Designing a minibinder for bacterial RNA polymerase subunit sigma-24

Target sequence: MTLLSRCKAGDADAWEQLFRERADQVYRWAVLLGLGPADAEDAAQEVFAVAVRRIESCHSDAALGSWLYQITRRVVANYRRTGWLKRALLGKDQLEPAFGKTDHPQTPREIAVRSVLQKLPRAQAEVMVLMEIEGFTREEVADILGIPPGTVASRLRLAKQAFRKHWEELERTAGEMSLSWGQR

Starting binder sequence: MFEKRLSKVIKKFLKSIDDGDRDKAKILLSLLLFFIRIYIRNNGSESSSRLQSLMQKLKEIYNKNQ

Predicted complex (target, then binder):
Amino acid sequence: MTLLSRCKAGDADAWEQLFRERADQVYRWAVLLGLGPADAEDAAQEVFAVAVRRIESCHSDAALGSWLYQITRRVVANYRRTGWLKRALLGKDQLEPAFGKTDHPQTPREIAVRSVLQKLPRAQAEVMVLMEIEGFTREEVADILGIPPGTVASRLRLAKQAFRKHWEELERTAGEMSLSWGQR
Amino acid sequence: MFEKRLSKVIKKFLKSIDDGDRDKAKILLSLLLFFIRIYIRNNGSESSSRLQSLMQKLKEIYNKNQ
């Protein structure tokens, strides 16, 4: 039986496997979409709670990633709409990070990629992540985001240009530190 | 407190218990235990005793109402 079919059958072990395999990914998507670490963890919890309620709307194992991303977009949008008000009224003391520390080590390259993506306009970073990291097709991304495939293509082109610019700046800065260190 | 940030999912778990939806209750229990275990692993020992008690209480609620 596939993971999706087991989840639909109410198999708790299958759901635990899904949580384990996807929790970091959903957390990173929430951060990509603009949430701070504590809010992103809360959003990840809510994403999976929604997933449990709506698993019948996921049509295939191949669609599981895009389906979770669509849930994540919706949950994050709700947090952003209400979260600024909550912080204005209640302050930051209710936003302790619990999860956002890495559950597995990230390489220096993965850290650098994330740093550069955070410098891009959010819409560009989103298309870049979905196509280049997650491997969705242009048509899939167009469907996920509700935009024409031509807009996906042009946004990806701009995202790659911006990414390259910031990546080169990062490499130049790292090279300057190495040259300074090495001249001793 | 981390426990308070679980309150939405705990409410959904308790509702599934009240509704008699055994499958959903077990799945939501697994979700709660998963996030609590990650928090304990990442944030050290001082909160561990409280969170282990919370996990045991949630398991108890599930087992008692099955």
């Amino acid at each position: 039986m596939t993971l999706l079919s087991r989840c639909k059958a109410g198999d708790a072990d299958a759901w635990e496997q899904l949580f384990r395999e996807r929790a970091d990914q959903v957390y990173r998507w929430a951060v990509l979409l603009g949430l701070g670490p504590a809010d992103a963890e809360d959003a990840a919890q809510e994403v999976f709670a929604v997933a449990v309620r709506r698993i019948e709307s996921c049509h295939s194992d191949a669609a599981l990633g895009s389906w979770l991303y669509q849930i994540t977009r919706r949950v994050v949008a709700n947090y952003r709409r209400t979260g600024w008000l909550k912080r204005a009224l209640l302050g930051k003391d209710q936003l302790e990070p619990a999860f956002g520390k890495t559950d597995h080590p990230q390489t220096p390259r993965e850290i650098a990629v994330r740093s550069v993506l955070q410098k891009l306009p959010r819409a560009q970073a989103e298309v870049m992540v979905l196509m280049e990291i997650e491997g969705f097709t242009r048509e899939e991304v167009a469907d996920i985001l509700g935009i024409p495939p031509g807009t996906v293509a042009s946004r990806l082109r701009l995202a790659k240009q911006a990414f390259r610019k910031h990546w080169e700046e990062l490499e130049r800065t790292a090279g300057e530190m190495s040259l300074s260190w090495g001249q001793r | 407190m981390f426990e308070k940030r679980l309150s939405k999912v705990i409410k959904k778990f308790l509702k599934s218990i009240d509704d008699g939806d055994r499958d959903k209750a077990k799945i939501l229990l697994s979700l709660l235990l998963f996030f609590i275990r990650i928090y304990i692993r990442n944030n050290g020992s001082e909160s561990s005793s409280r969170l282990q008690s919370l996990m045991q209480k949630l398991k108890e609620i599930y087992n008692k109402n099955q």

All structures and outcomes here are predictions from computer models, and none has been checked by experiment.

1. Q: What does S30->V do in the binder's second helix? A: The variant is predicted to bind much more weakly. S30 only grazes target A12 and F19, yet with valine the model finds no reliable binding position. The branched side chain may need more room than this spot offers. The starting design remains the baseline.

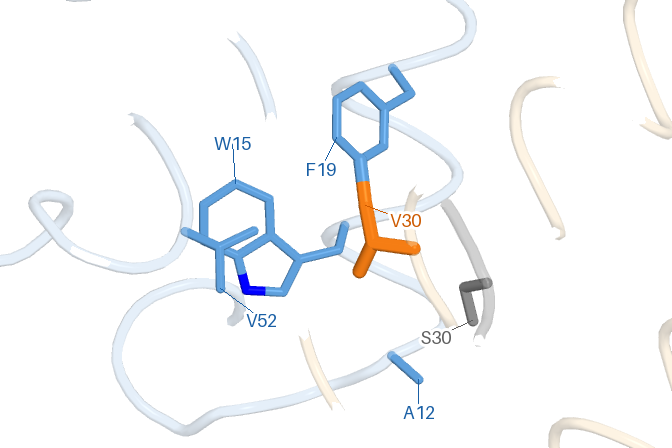
S30->V beside target A12, W15 and F19, with the old side chain gray, the new one orange and target residues blue. Each close-up shows one of several predicted models, with close polar atoms joined by dashes; some don't hold up in repeat predictions, and the text doesn't count them.

2. Q: How does F2->Y + L31->D fare, with one substitution in each helix? A: It ranks far lower and is dropped. Binder F2 rests on target A98, and L31 sits among target F19, F48 and A49; the variant has no dependable placement. Burying a charged aspartate in that oily patch is the likely cost, although this step cannot separate the two substitutions.

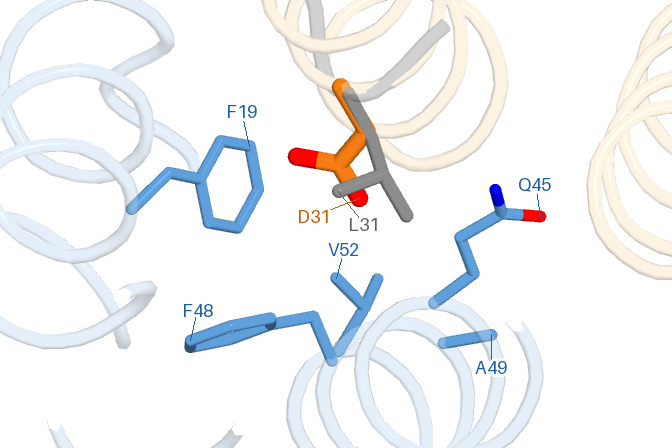
L31->D near target F19, F48 and A49, with the variant laid onto the earlier pose.

3. Q: What happens with S30->K? A: Lysine is predicted to impair binding severely, so serine stays. The light touch on target A12 and F19 gives way to an uncertain complex. A long, charged side chain plausibly suits neither the space nor these nonpolar neighbors.

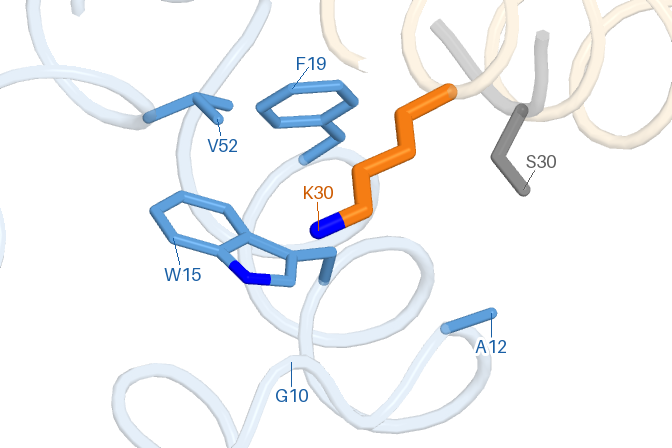
S30->K beside target A12, W15 and F19.

4. Q: And with S30->F? A: This variant is expected to be a much weaker binder and is set aside. Phenylalanine is chemically compatible with target A12 and F19, but no convincing complex forms in the model. Branched, charged and aromatic replacements all fare badly, suggesting that serine's small size matters.

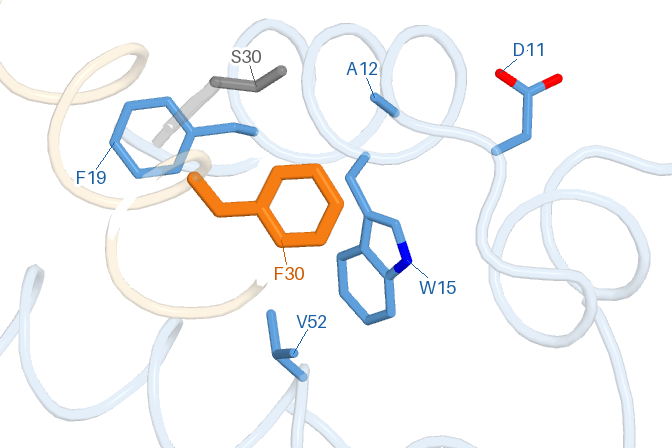
S30->F beside target A12, W15 and F19.

5. Q: What is the effect of L28->Y in the second helix? A: The design is predicted to bind much more tightly and becomes the baseline. Leucine just reaches target V52, whereas tyrosine lies against both A49 and V52. Its broad ring probably covers this nonpolar surface better. Binder K12 also gains contact with target A49, while losing its salt bridge to target E46.

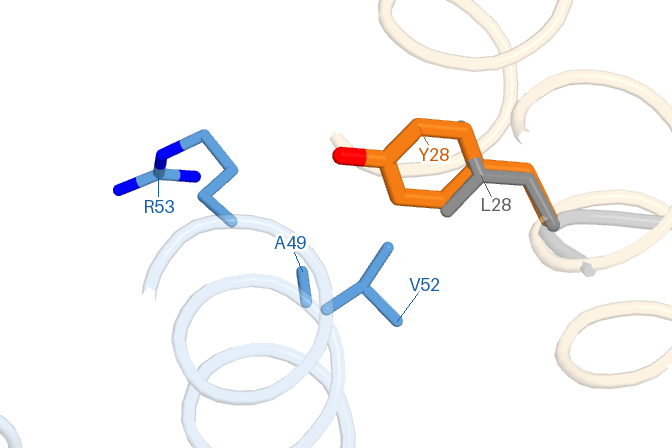
L28->Y near target A49, V52 and R53.

6. Q: How does R37->S in the same helix compare? A: It ranks far below the baseline, and arginine is kept. Binder R37 forms a salt bridge with target E16 in the starting design but only brushes it in the baseline. With serine, the binder's placement becomes uncertain. Lost charge attraction may contribute, but so faint a contact does not explain so large a drop.

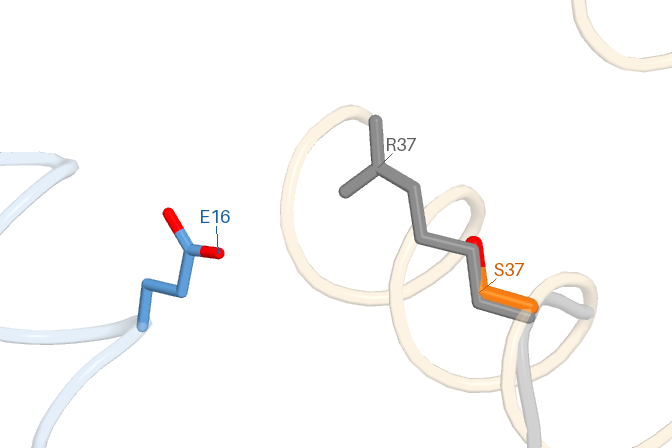
R37->S near target E16, with the variant laid onto the earlier pose.

7. Q: What follows from L6->S + I38->R? A: The pair is predicted to strengthen binding, and both join Y28 in the baseline. In the first helix, S6 hydrogen-bonds to target Q45, which leucine hardly reached. In the second, I38 leans on target F99, while R38 instead forms salt bridges with target D24, E41 and D103. Binder V9 gains contact with Q45, though binder R5 loses its bonds to E41 and the E96 backbone, and K12 leaves A49. Both new side chains suit their polar partners, so neither can take sole credit.

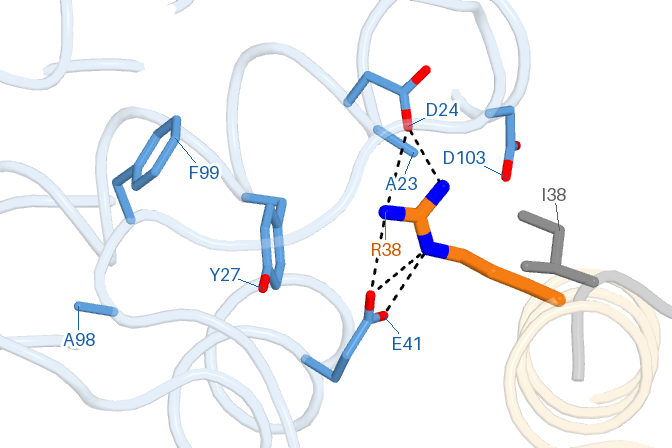
I38->R among target D24, E41, F99 and D103.

8. Q: What about D23->H + K26->N in the second helix? A: Predicted binding is essentially unchanged, and the pair is not adopted. Binder D23 skims target A9 and G10, whereas histidine hydrogen-bonds to the G10 backbone. N26 keeps lysine's contact with target A12. An added hydrogen bond need not bring a net gain, perhaps because water can satisfy the same groups.

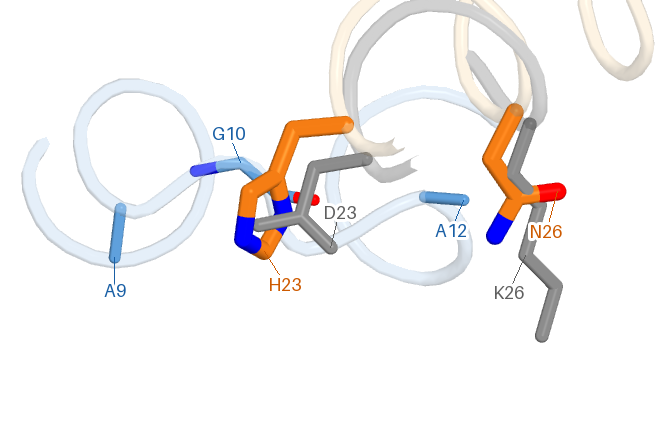
D23->H + K26->N beside target A9, G10 and A12.

9. Q: What does F34->K do in the second helix? A: It is predicted to weaken binding sharply and is discarded. The phenylalanine ring nestles against target F19, R20 and A23; with lysine, the model cannot settle on a bound arrangement. Lysine removes a flat nonpolar surface and brings positive charge toward R20, either of which could hurt.

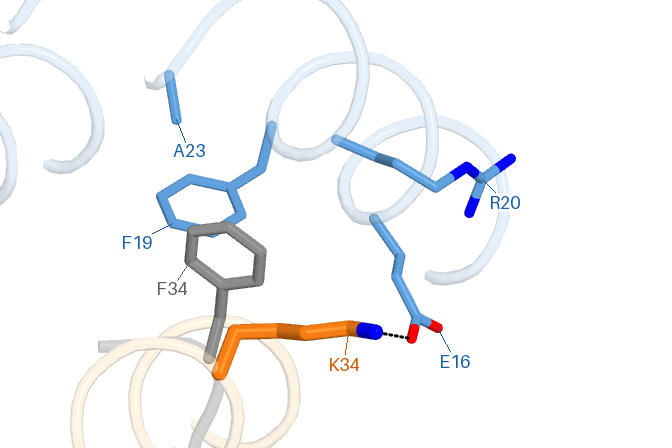
F34->K near target F19, R20 and A23.

10. Q: How does N43->E, at the end of that helix, fare? A: It ranks about level with the baseline, which stands. Binder N43 hydrogen-bonds to the target A98 backbone in the starting design but has no lasting contact in the baseline. Glutamate only grazes target K101, apparently too little for their opposite charges to matter.

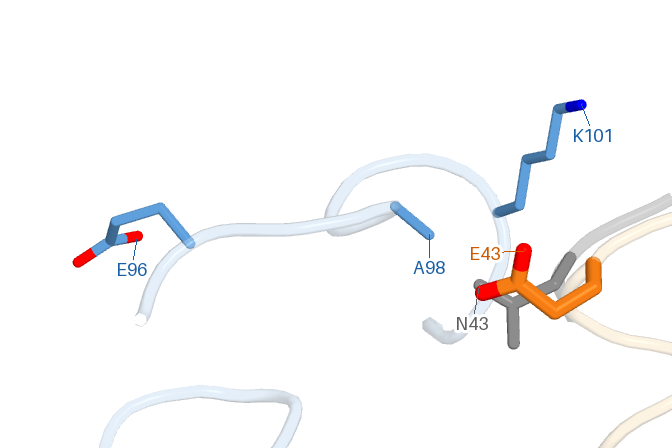
N43->E near target E96, A98 and K101.

11. Q: What comes of F35->Y in the second helix? A: The variant is expected to be about as strong a binder, and phenylalanine stays. Both rings sit against target A44, Q45 and F48, and binder N42 picks up contact with target K101. The site seems to accept the extra hydroxyl without rewarding it.

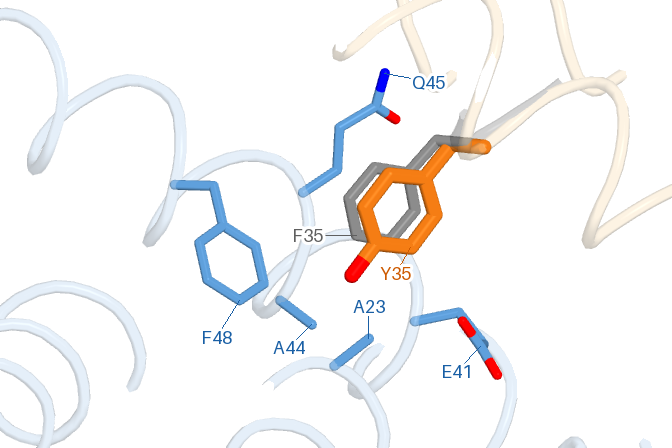
F35->Y against target A44, Q45 and F48.

12. Q: What happens with I27->Y in the same helix? A: It is predicted to impair binding greatly, so isoleucine is retained. Binder I27 fits among target G10, A12, W15 and V52. Tyrosine keeps these contacts except for A12, a modest change that does not account for the size of the drop. The larger, rigid ring may fit the space poorly.

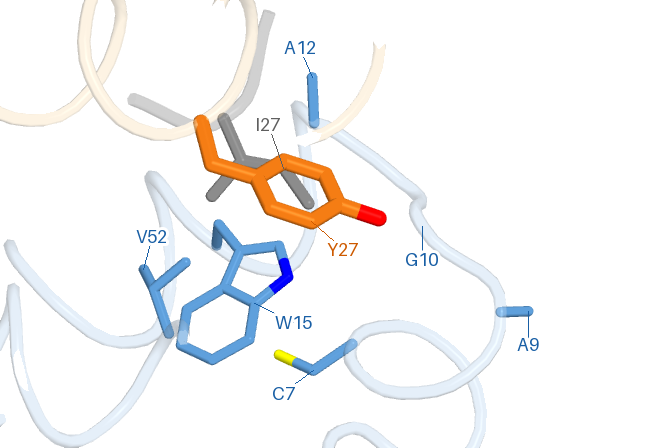
I27->Y among target G10, A12, W15 and V52.

13. Q: What is the effect of R5->Y in the first helix? A: The ranking hardly moves, and R5 remains. Tyrosine gives up the salt bridge with target D42 but still touches that residue and reaches target Y79. Binder L31 also gains contact with target Q45. These new contacts may offset the lost charge pair.

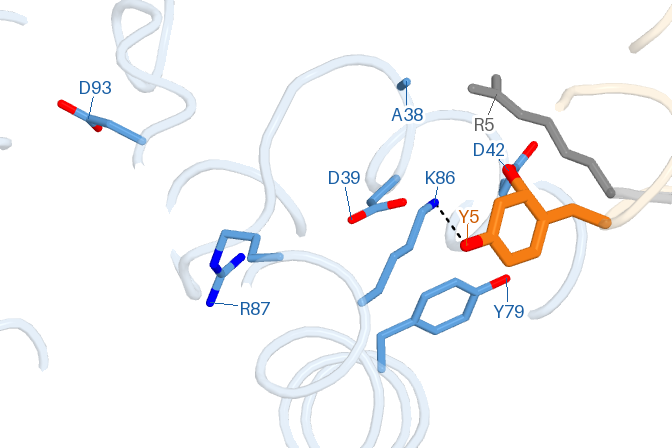
R5->Y near target D42 and Y79.

14. Q: How does Y28->F + R38->H compare? A: This design is predicted to bind more weakly and is not kept. Binder F28 touches target A49 and V52, where the baseline's Y28 now touches only V52. H38 turns to target F99 and loses the salt bridges with D24, E41 and D103. Elsewhere, binder R5, K12 and F35 regain contact with target E41, A49 and F99, respectively. Mostly neutral histidine seems a poor partner for the acidic cluster, but the missing tyrosine hydroxyl could also contribute.

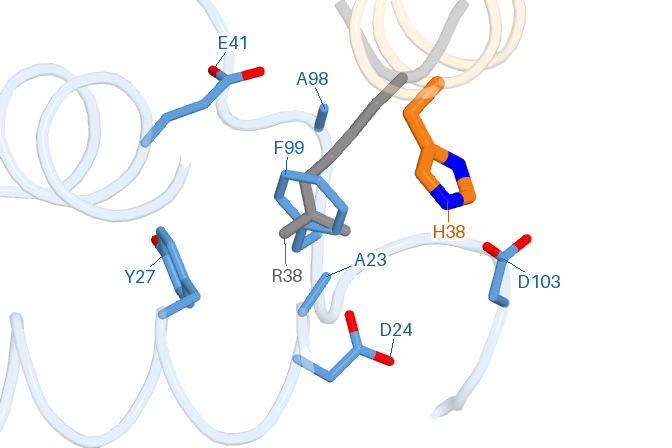
R38->H among target D24, E41, F99 and D103.

15. Q: What does V9->T + K12->P do in the first helix? A: It is predicted to bind about as tightly, and the baseline holds. T9 keeps valine's contact with target Q45 and adds a hydrogen bond. P12 loses lysine's contact with target R53, ending a close approach of like charges, while binder K8 forms a salt bridge with target E46. Proline's tendency to disturb helices may cancel these apparent gains.

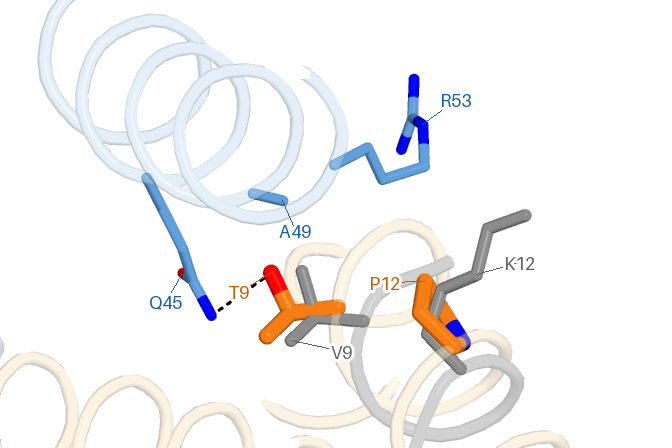
V9->T + K12->P near target Q45, A49 and R53.

16. Q: What about M1->Y at the binder's N-terminus? A: No real change in binding is predicted, so methionine stays. M1 has no stable partner on the target, and tyrosine just brushes target A38 and E96. The chain end is probably too loosely held for a ring to add much.

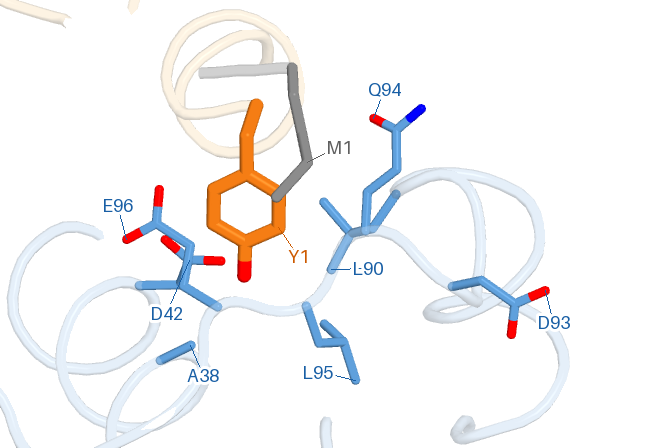
M1->Y near target A38 and E96.

17. Q: How does N43->K fare? A: It ranks about the same and is not carried forward. Neither asparagine nor lysine holds a steady contact with the target. Since glutamate also makes little difference, position 43 appears indifferent to charge.

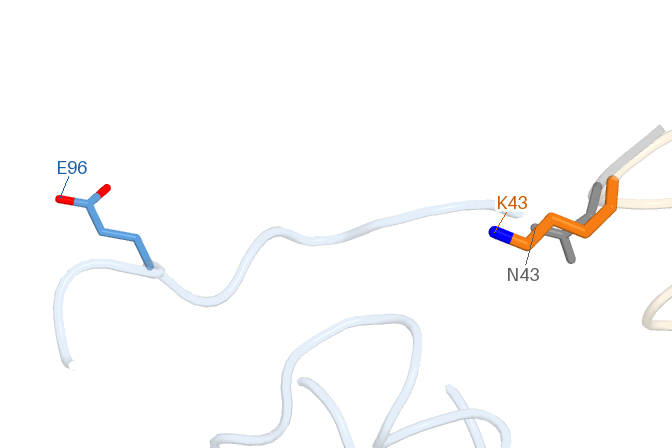
N43->K near target E96.

The best design overall comes from step 7 and carries L6->S + L28->Y + I38->R. It ranks far higher than the starting design, and its interface is modelled with confidence.

Final binder sequence: MFEKRSSKVIKKFLKSIDDGDRDKAKIYLSLLLFFIRRYIRNNGSESSSRLQSLMQKLKEIYNKNQ

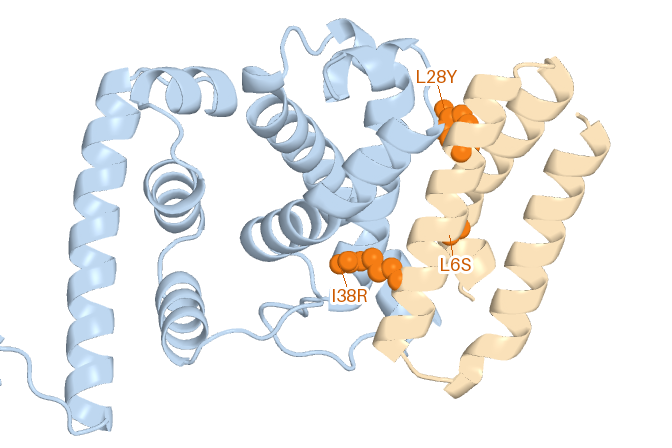
The whole final complex, with the target pale blue, the binder pale orange and side chains that differ from the start as orange spheres.

What does this target want from a binder? The predictions favor a largely nonpolar face on the second helix. Binder I27 fits against target W15 and V52, L31 against F19, F48 and A49, F34 against F19, R20 and A23, and F35 against A44, Q45 and F48. Position 35 accepts tyrosine too. Within this face, the predictions favor a small serine at 30 and tyrosine over leucine at 28, beside target V52.

Around that face, the models favor polar partners: binder R38 for target D24, E41 and D103, binder R41 for D103, and binder S6 for Q45. The evidence for S6 and R38 comes only from paired substitutions. Binder R37 is worth keeping, although its contacts do not show why.

The predictions argue against larger side chains at 30, tyrosine at 27, lysine at 34, serine at 37 and, less certainly, aspartate at 31. The substitutions tried at 1, 5 and 43, and in pairs at 9 and 12 and at 23 and 26, make little predicted difference, so those positions appear to offer more freedom.